How does an antibody grip a surface crowded with negative charge? Carboxylates are comfortable in water, and a binder that covers them must repay the cost of taking that water away. This site, on the Fe-S cluster assembly protein HesB from Streptosporangiaceae, spreads its acidic side chains across helix, strand and loop. Nothing here comes from an experiment: structures and binding outcomes alike are computed.

The target is: MLTLTDNAVEAIRDLMVGEDVPADAGLRISPKPDEAGTLEVALASTPQAGDQVVEKEDVRVFVAEEAVPILDDKSLDAQPGTPGHPTFRLDRVT

The starting antibody Fv is: VH: QVQLVQSGAEVKKPGASVKVSCKAFGYNFTGDLIHWVRQAPGQGLEWVGWIYPGLNYARYAQKFQGRVTMTRDTSISTAYMELSRLRSDDTAVYYCARGSRRKKYGLDSWGQGTMVTVSS VL: DIQMTQSPSSVSASVGDRVTIACQASQYISKFLNWYQQRPGKAPQLLIYAASTLESGVPSRFSGSGSGTDFTLTINSLQPEDFATYYCQQTYTRRSTFGGGTKLEIK

Backbone model:
């Protein structure tokens, strides 16, 4: 199952505060439709049917069913970018 | 334990501004929202806005947009609400309250309130 | 903005009665609905958050239910200290809103 670093939790929390999204929104990770093997991230108001919901503290990440095998051995991390615009990355958890 | 302590009562004339302070104790000031809620005499609660002290983000009720500014000083764990161009219908008790993330932003700690009276 | 409609606006009841207060949101708010009690001359106090979770120290005679748009607060076996005004609040959207309040009076 995808894990979240403390940096990722803080980044998602800050992004949620800065955006016009409902309180139960989360970061959704899904395959890019036009790029095989590529994932995209976006805020989503609710999980879609079949999404794996990963929670840590007060934040949620929705993993599209198709992306679950890709992310099962990964950690989601973040770096501060401009305020409210963090950069997310995936690291392998060996 | 969480405590919010507000500045004292204010009497103002129409057209003036007021700045109310809210000092926080007993929790990580930058980690939760501070809401401002007012209550006119004999009336219900009215949400004015919130500030997120961690990033100095604020959101205001539409009614107050352009007249209210919420700020903070993280070095002294204090939030501020400034309301300008005061009118007699701004007479109210102004509360600050902590919006706890763990409680779905429930306002689980309230200041004692600051009475602001606007009269000619 | 999401409008929160409380009903009734006031209710008279006796000690020992069961009272139910309704709160309706104009749009879907999931379970991001909080209830507050305000005694005269006092600041409000959180009773219930996330629609149904009691705040620490709140007596078990209080309960909340609902999801989506329709919510209720129930007080079982009303006590003298329960005569107060009750407010609901949504925290689903970035601009929060309160209901108009329900004043609970002793009969």
């Amino acid at each position: 199952m995808l894990t979240l670093t403390d940096n990722a939790v803080e980044a998602i929390r800050d992004l949620m505060v800065g955006e016009d999204v409902p309180a139960d929104a989360g970061l959704r990770i899904s395959p890019k439709p036009d790029e095989a093997g590529t994932l995209e991230v976006a805020l989503a108001s609710t999980p879609q049917a079949g999404d794996q919901v990963v929670e840590k503290e007060d934040v949620r990440v929705f993993v599209a069913e198709e992306a679950v095998p890709i992310l099962d051995d990964k950690s989601l991390d973040a770096q501060p970018g401009t305020p409210g615009h963090p950069t997310f990355r995936l690291d392998r958890v060996t | 334990q969480v405590q919010l302590v507000q500045s004292g009562a204010e009497v103002k004339k129409p057209g003036a501004s007021v700045k109310v302070s809210c000092k926080a104790f007993g929790y990580n000031f930058t980690g939760d929202l501070i809401h401002w809620v007012r209550q006119a005499p004999g009336q219900g609660l009215e949400w004015v806005g919130w500030i997120y002290p961690g990033l100095n983000y604020a959101r205001y009720a539409q009614k107050f947009q352009g007249r209210v500014t919420m700020t903070r000083d993280t070095s002294i764990s204090t939030a501020y609400m400034e309301l300008s161009r005061l009118r007699s219908d701004d007479t109210a008790v102004y509360y600050c309250a902590r919006g706890s993330r763990r409680k779905k932003y429930g306002l689980d700690s309230w200041g004692q309130g600051t009475m602001v009276t606007v009269s000619s | 903005d999401i409008q929160m409609t409380q009903s009734p606006s006031s209710v008279s009841a006796s000690v020992g009665d069961r009272v139910t207060i309704a709160c309706q949101a104009s749009q879907y708010i999931s379970k991001f609905l909080n209830w507050y009690q305000q005694r005269p001359g006092k600041a409000p106090q959180l009773l219930i958050y996330a629609a149904s979770t009691l705040e620490s120290g709140v007596p078990s005679r209080f309960s909340g239910s609902g999801s989506g748009t329709d919510f209720t607060l129930t007080i079982n076996s009303l006590q003298p200290e329960d005569f107060a005004t009750y407010y609901c609040q949504q925290t689903y959207t970035r601009r929060s809103t309160f209901g108009g309040g329900t004043k609970l009076e002793i009969k």

Binder residues are marked HC (heavy chain) or LC (light chain), and unmarked residues belong to the target. Numbering runs sequentially along each chain. Each variant is compared with the template, the best design so far.

The starting design has no reliable placement on the target, so HC G54, in CDR-H2, has no contacts to assign. Is HC G54R predicted to strengthen or weaken binding? To strengthen it greatly, and it becomes the template. The arginine lies against E10 and D14 and forms salt bridges with both. These acids sit a helical turn apart, and spanning them probably anchors the complex.

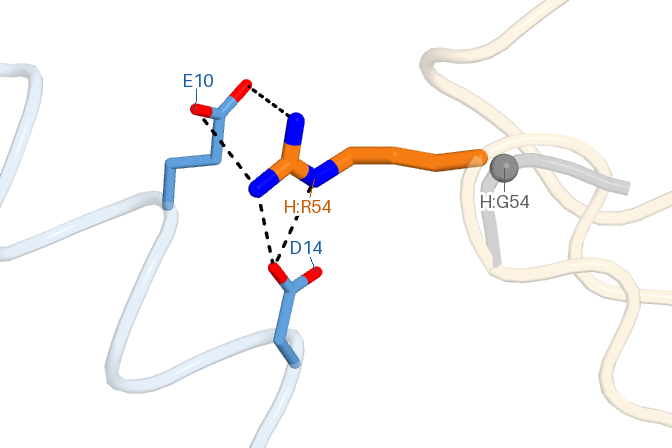
HC G54R with E10 and D14, the old residue in gray, the new in orange and the target's in blue. Each close-up shows one of several predicted models, with close polar atoms joined by dashes; the text goes by what most predictions agree on, which may be fewer bonds.

HC R54L/Y57F replaces that arginine and the tyrosine resting on V17 and G18. What is the predicted outcome? A large reduction in binding. The antibody no longer settles into a credible position. Losing the salt bridges is the likely cause, though the two substitutions cannot be separated here.

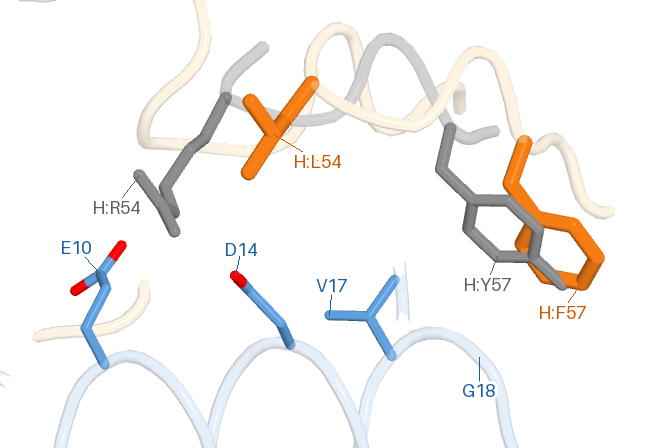
HC R54L/Y57F with E10, D14, V17 and G18.

Is HC R54Y, which offers E10 and D14 an aromatic ring in place of their arginine, worth pursuing? No, it is predicted to bind worse. The tyrosine touches D14 and P83, while HC L55 loses D14. HC R101 leaves E57 and D58 to pair with E10 and D14, which suggests that these acids draw in whatever positive charge is near.

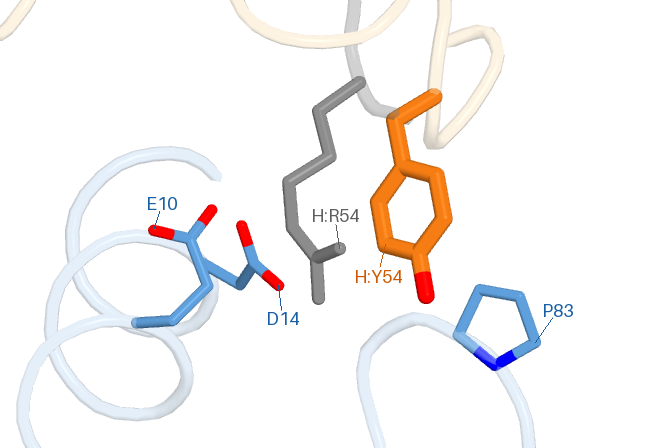
HC R54Y with E10, D14 and P83.

HC R54N trades the same salt-bridging arginine for a short amide. Is that neutral for binding? No, it is predicted to be detrimental. Asparagine hydrogen-bonds to D14 but apparently lacks the reach and charge to hold both acids, so HC R54 stays.

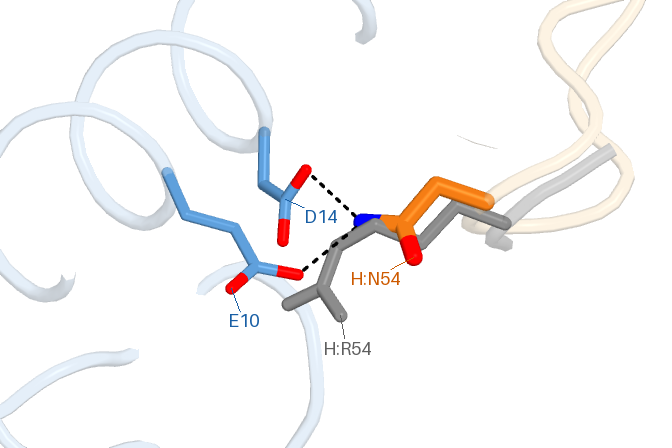
HC R54N with E10 and D14.

In CDR-H3, HC R102 only grazes E57. Is HC R102G an improvement or a regression? Neither; predicted binding is on par with the template. Glycine makes no lasting contact, and there was probably little to lose.

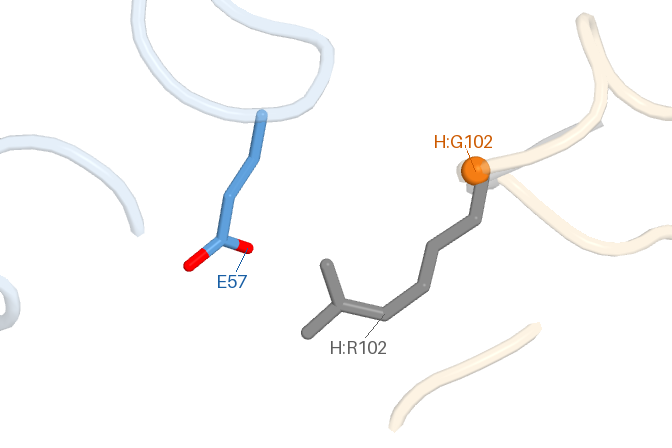
HC R102G with E57.

Is HC R102N, at that same marginal contact, expected to strengthen or weaken binding? Neither; it stays about the same. Asparagine brushes E57 as arginine does, so this template seems indifferent to charge here, and it remains unchanged.

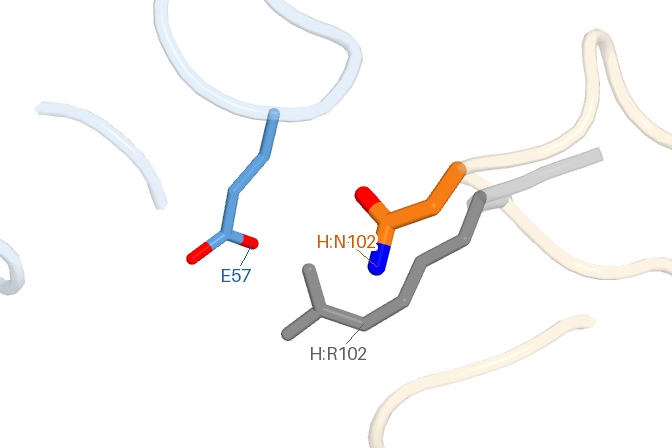
HC R102N with E57.

HC R59, in CDR-H2, forms a salt bridge with D20. What is the outcome of HC R59M? No meaningful shift in predicted binding, and the arginine stays. Methionine finds no steady partner. Meanwhile HC R101 gains a salt bridge with D58, and LC R94 exchanges a hydrogen bond to the M16 backbone for contact with E19. Either these shifts compensate or the D20 bridge is worth little.

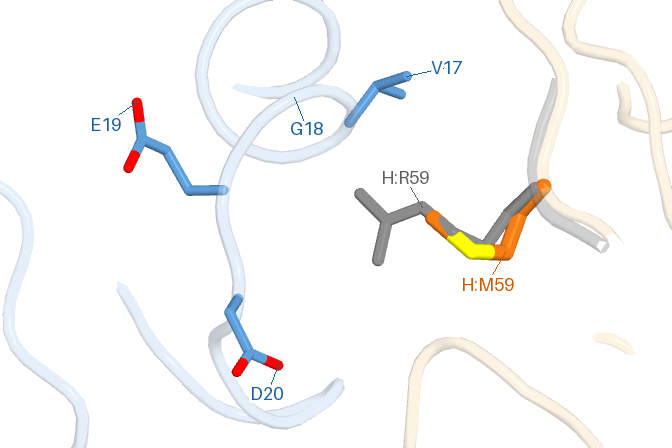
HC R59M with V17, G18, E19 and D20.

HC R101, in CDR-H3, pairs with E57 and leans on D58, but also sits close to the positive R13. Is HC R101F worth pursuing? Yes, it is predicted to bind better, and it becomes the template. The ring settles against R13, V17 and D58. HC R102 takes over the E57 salt bridge, HC Y105 trades its hydrogen bond to D58 for contact with A23, and HC R59 loses its bridge to D20. The gain plausibly comes from relieving repulsion while covering nonpolar surface: even an acidic site has spots that suit a cation poorly.

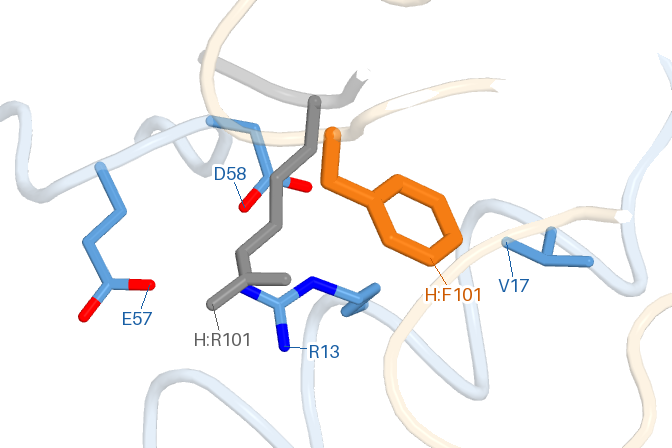
HC R101F with R13, V17, E57 and D58.

LC S30, in CDR-L1, just reaches D24. Is LC S30N a neutral change? Yes, by prediction, and it is not kept. Asparagine hydrogen-bonds to D24, while HC K104 comes near the like charge of the target's R60. The new bond may do little more than replace one with water.

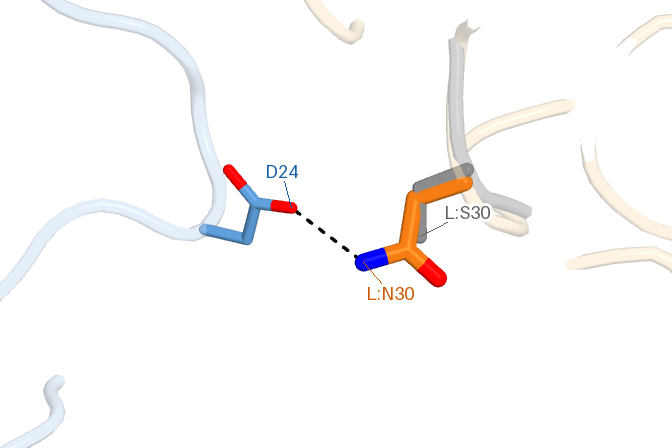
LC S30N with D24.

HC S100, in CDR-H3, has no stable contact with the target. Does HC S100N improve on the template or fall behind it? Neither; the two are modelled as on par, and serine stays. Asparagine also finds no partner, which likely explains the tie.

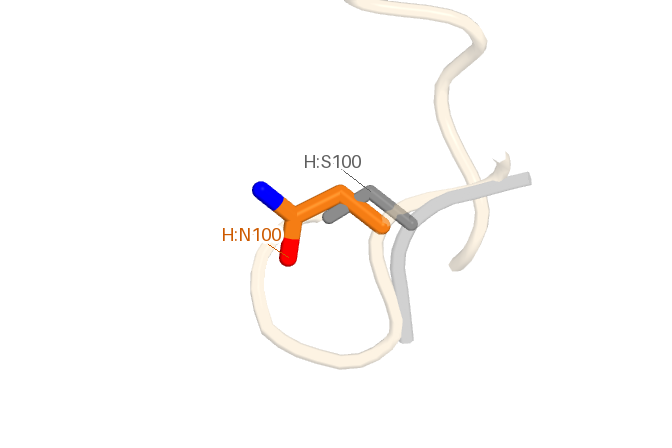
HC S100N, with no target residue close enough to draw.

HC A58T/Y105G alters a CDR-H2 alanine with no steady contact and removes the CDR-H3 ring lying against A23. Is it predicted to strengthen or weaken binding? To strengthen it, and both substitutions enter the template. Neither new residue holds the target, although HC R59 regains its salt bridge with D20. The loops may sit more comfortably, but the contacts do not really explain the gain, and neither substitution can take sole credit.

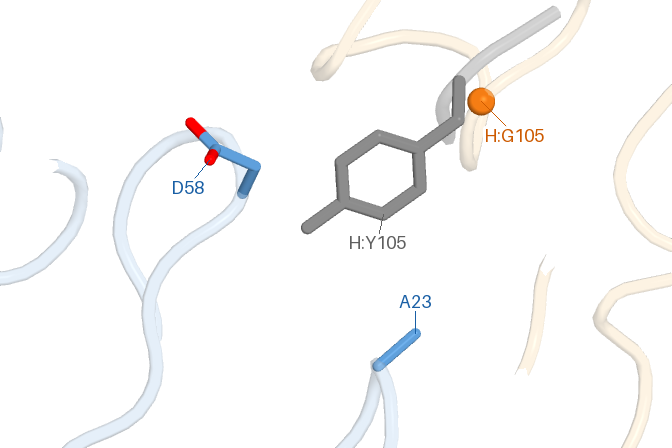
HC Y105G with A23 and D58.

HC Y57 covers V17 and G18, and HC K104, in CDR-H3, pairs with E55. What comes of HC Y57K/K104R? No meaningful shift in computed binding, so the template stands. The new lysine touches only G18, while the arginine keeps the E55 bridge and adds a hydrogen bond to the E57 backbone. A small loss and a small gain may cancel, or both may be unimportant.

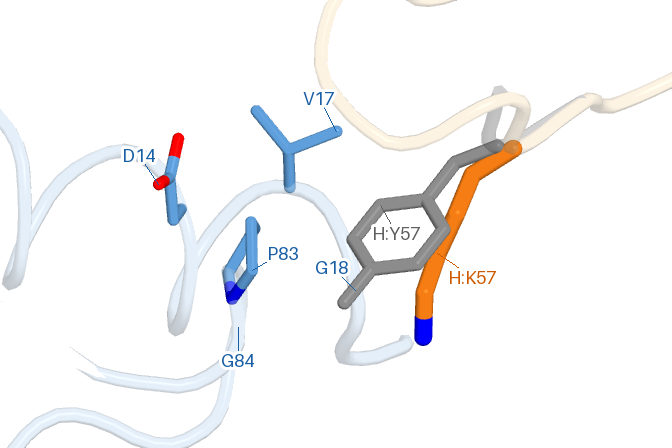
HC Y57K with D14, V17, G18, P83 and G84.

HC L55, in CDR-H2, rests against D14 and P83, and HC F101 against R13, V17 and D58. Is HC L55K/F101P worth pursuing? No, it is expected to bind worse. Lysine loses P83 and proline loses V17, although HC Y52 gains contact with R13. Thinner nonpolar packing is a likely cause, and proline may also constrain the loop, but either substitution could be responsible.

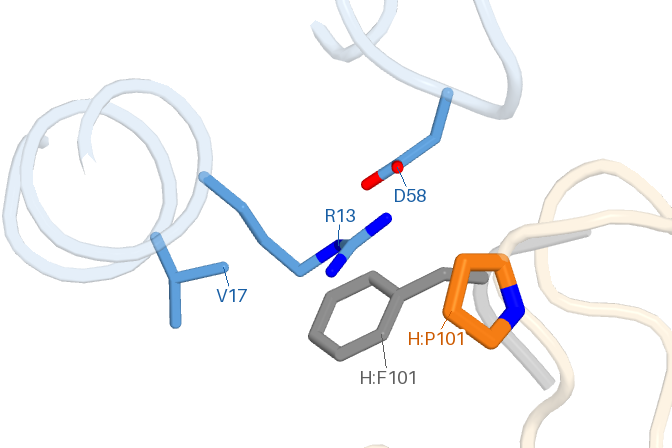
HC F101P with R13, V17 and D58.

LC Y92, in CDR-L3, lies along P22 and D24, hydrogen-bonds to D24, and pairs backbone to backbone with A23. Is LC Y92L neutral for binding? Yes, it is predicted to be, and tyrosine stays. Leucine gives up the D24 hydrogen bond but preserves the packing and the backbone bond, which may be what matters. Elsewhere, LC R94 moves a hydrogen bond from the backbone of E19 to that of V21, and HC K104 loses its E55 bridge.

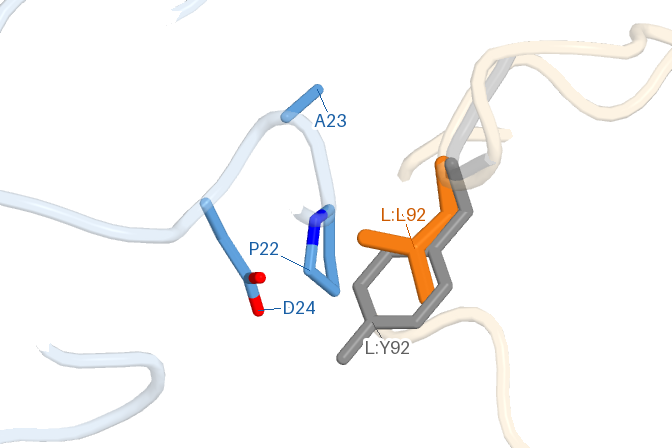
LC Y92L with P22, A23 and D24.

HC Y57K/S100N replaces the ring over V17 and G18 together with the unengaged serine. Is it an improvement or a regression? Neither; predicted binding matches the template, which is retained. Lysine again touches only G18, asparagine stays unengaged, and the bridge from HC K104 to E55 lapses. Both the ring and that bridge therefore appear dispensable.

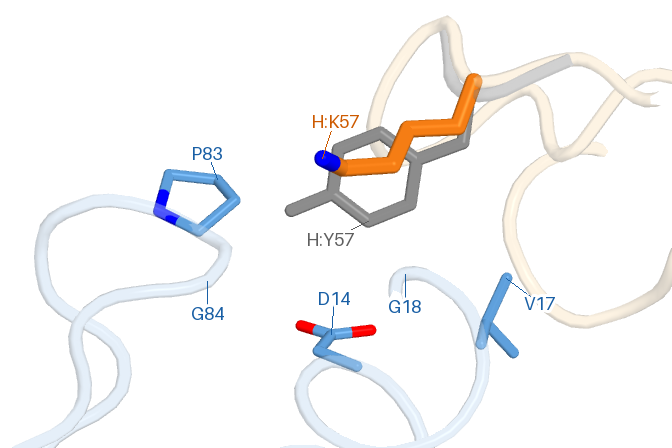
HC Y57K with D14, V17, G18, P83 and G84.

In this template HC R59 pairs with D20 and hydrogen-bonds to the G18 backbone. Is HC R59K predicted to strengthen or weaken binding? Neither, and it is not carried forward. Lysine merely skims D20. As with methionine, losing the bridge costs little, perhaps because water competes for these charges.

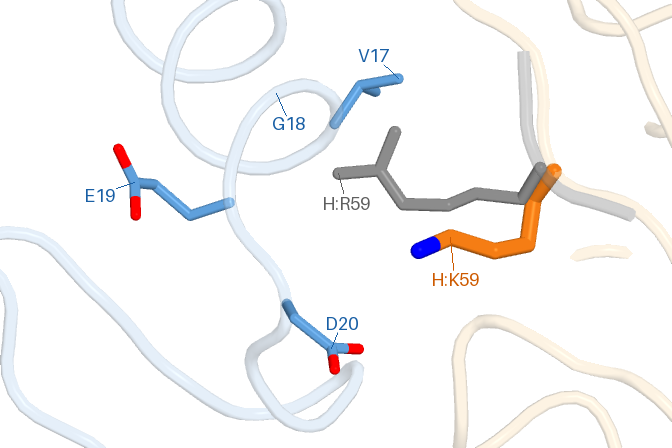
HC R59K with V17, G18, E19 and D20.

The best design of the series carries HC G54R/A58T/R101F/Y105G. It has a confidently modelled interface and is predicted to bind far better than the start.

Its sequence is: VH: QVQLVQSGAEVKKPGASVKVSCKAFGYNFTGDLIHWVRQAPGQGLEWVGWIYPRLNYTRYAQKFQGRVTMTRDTSISTAYMELSRLRSDDTAVYYCARGSFRKKGGLDSWGQGTMVTVSS VL: DIQMTQSPSSVSASVGDRVTIACQASQYISKFLNWYQQRPGKAPQLLIYAASTLESGVPSRFSGSGSGTDFTLTINSLQPEDFATYYCQQTYTRRSTFGGGTKLEIK

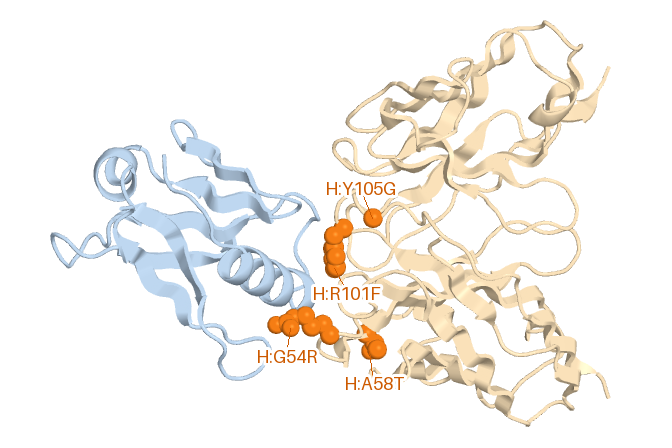
The whole final complex, with the target in pale blue, the binder in pale orange and side chains that differ from the start as orange spheres.

So what does this target want? The predictions favor, above all, arginine at HC 54, whose length and charge span E10 and D14. At HC 101 they favor an uncharged ring against R13, V17 and D58. Around these, HC W50 and HC Y52 cover V17, HC Y52 hydrogen-bonds to D14, and HC L55 reaches P83. LC F32 and LC Y92 line the loop from P22 to D24, and LC R94 bonds to the backbone nearby. Of these supporting residues only LC Y92 is varied alone, and leucine serves about as well. Threonine at HC 58 and glycine at HC 105 are favored as a pair, while HC 57, HC 59, HC 100, HC 102, HC 104 and LC 30 tolerate the substitutions tried.

The predictions argue against an uncharged residue at HC 54, arginine at HC 101 beside R13, and giving up HC L55 and HC F101 together for lysine and proline. Acidic as the site is, positive charge is expected to pay mainly where it meets E10 and D14.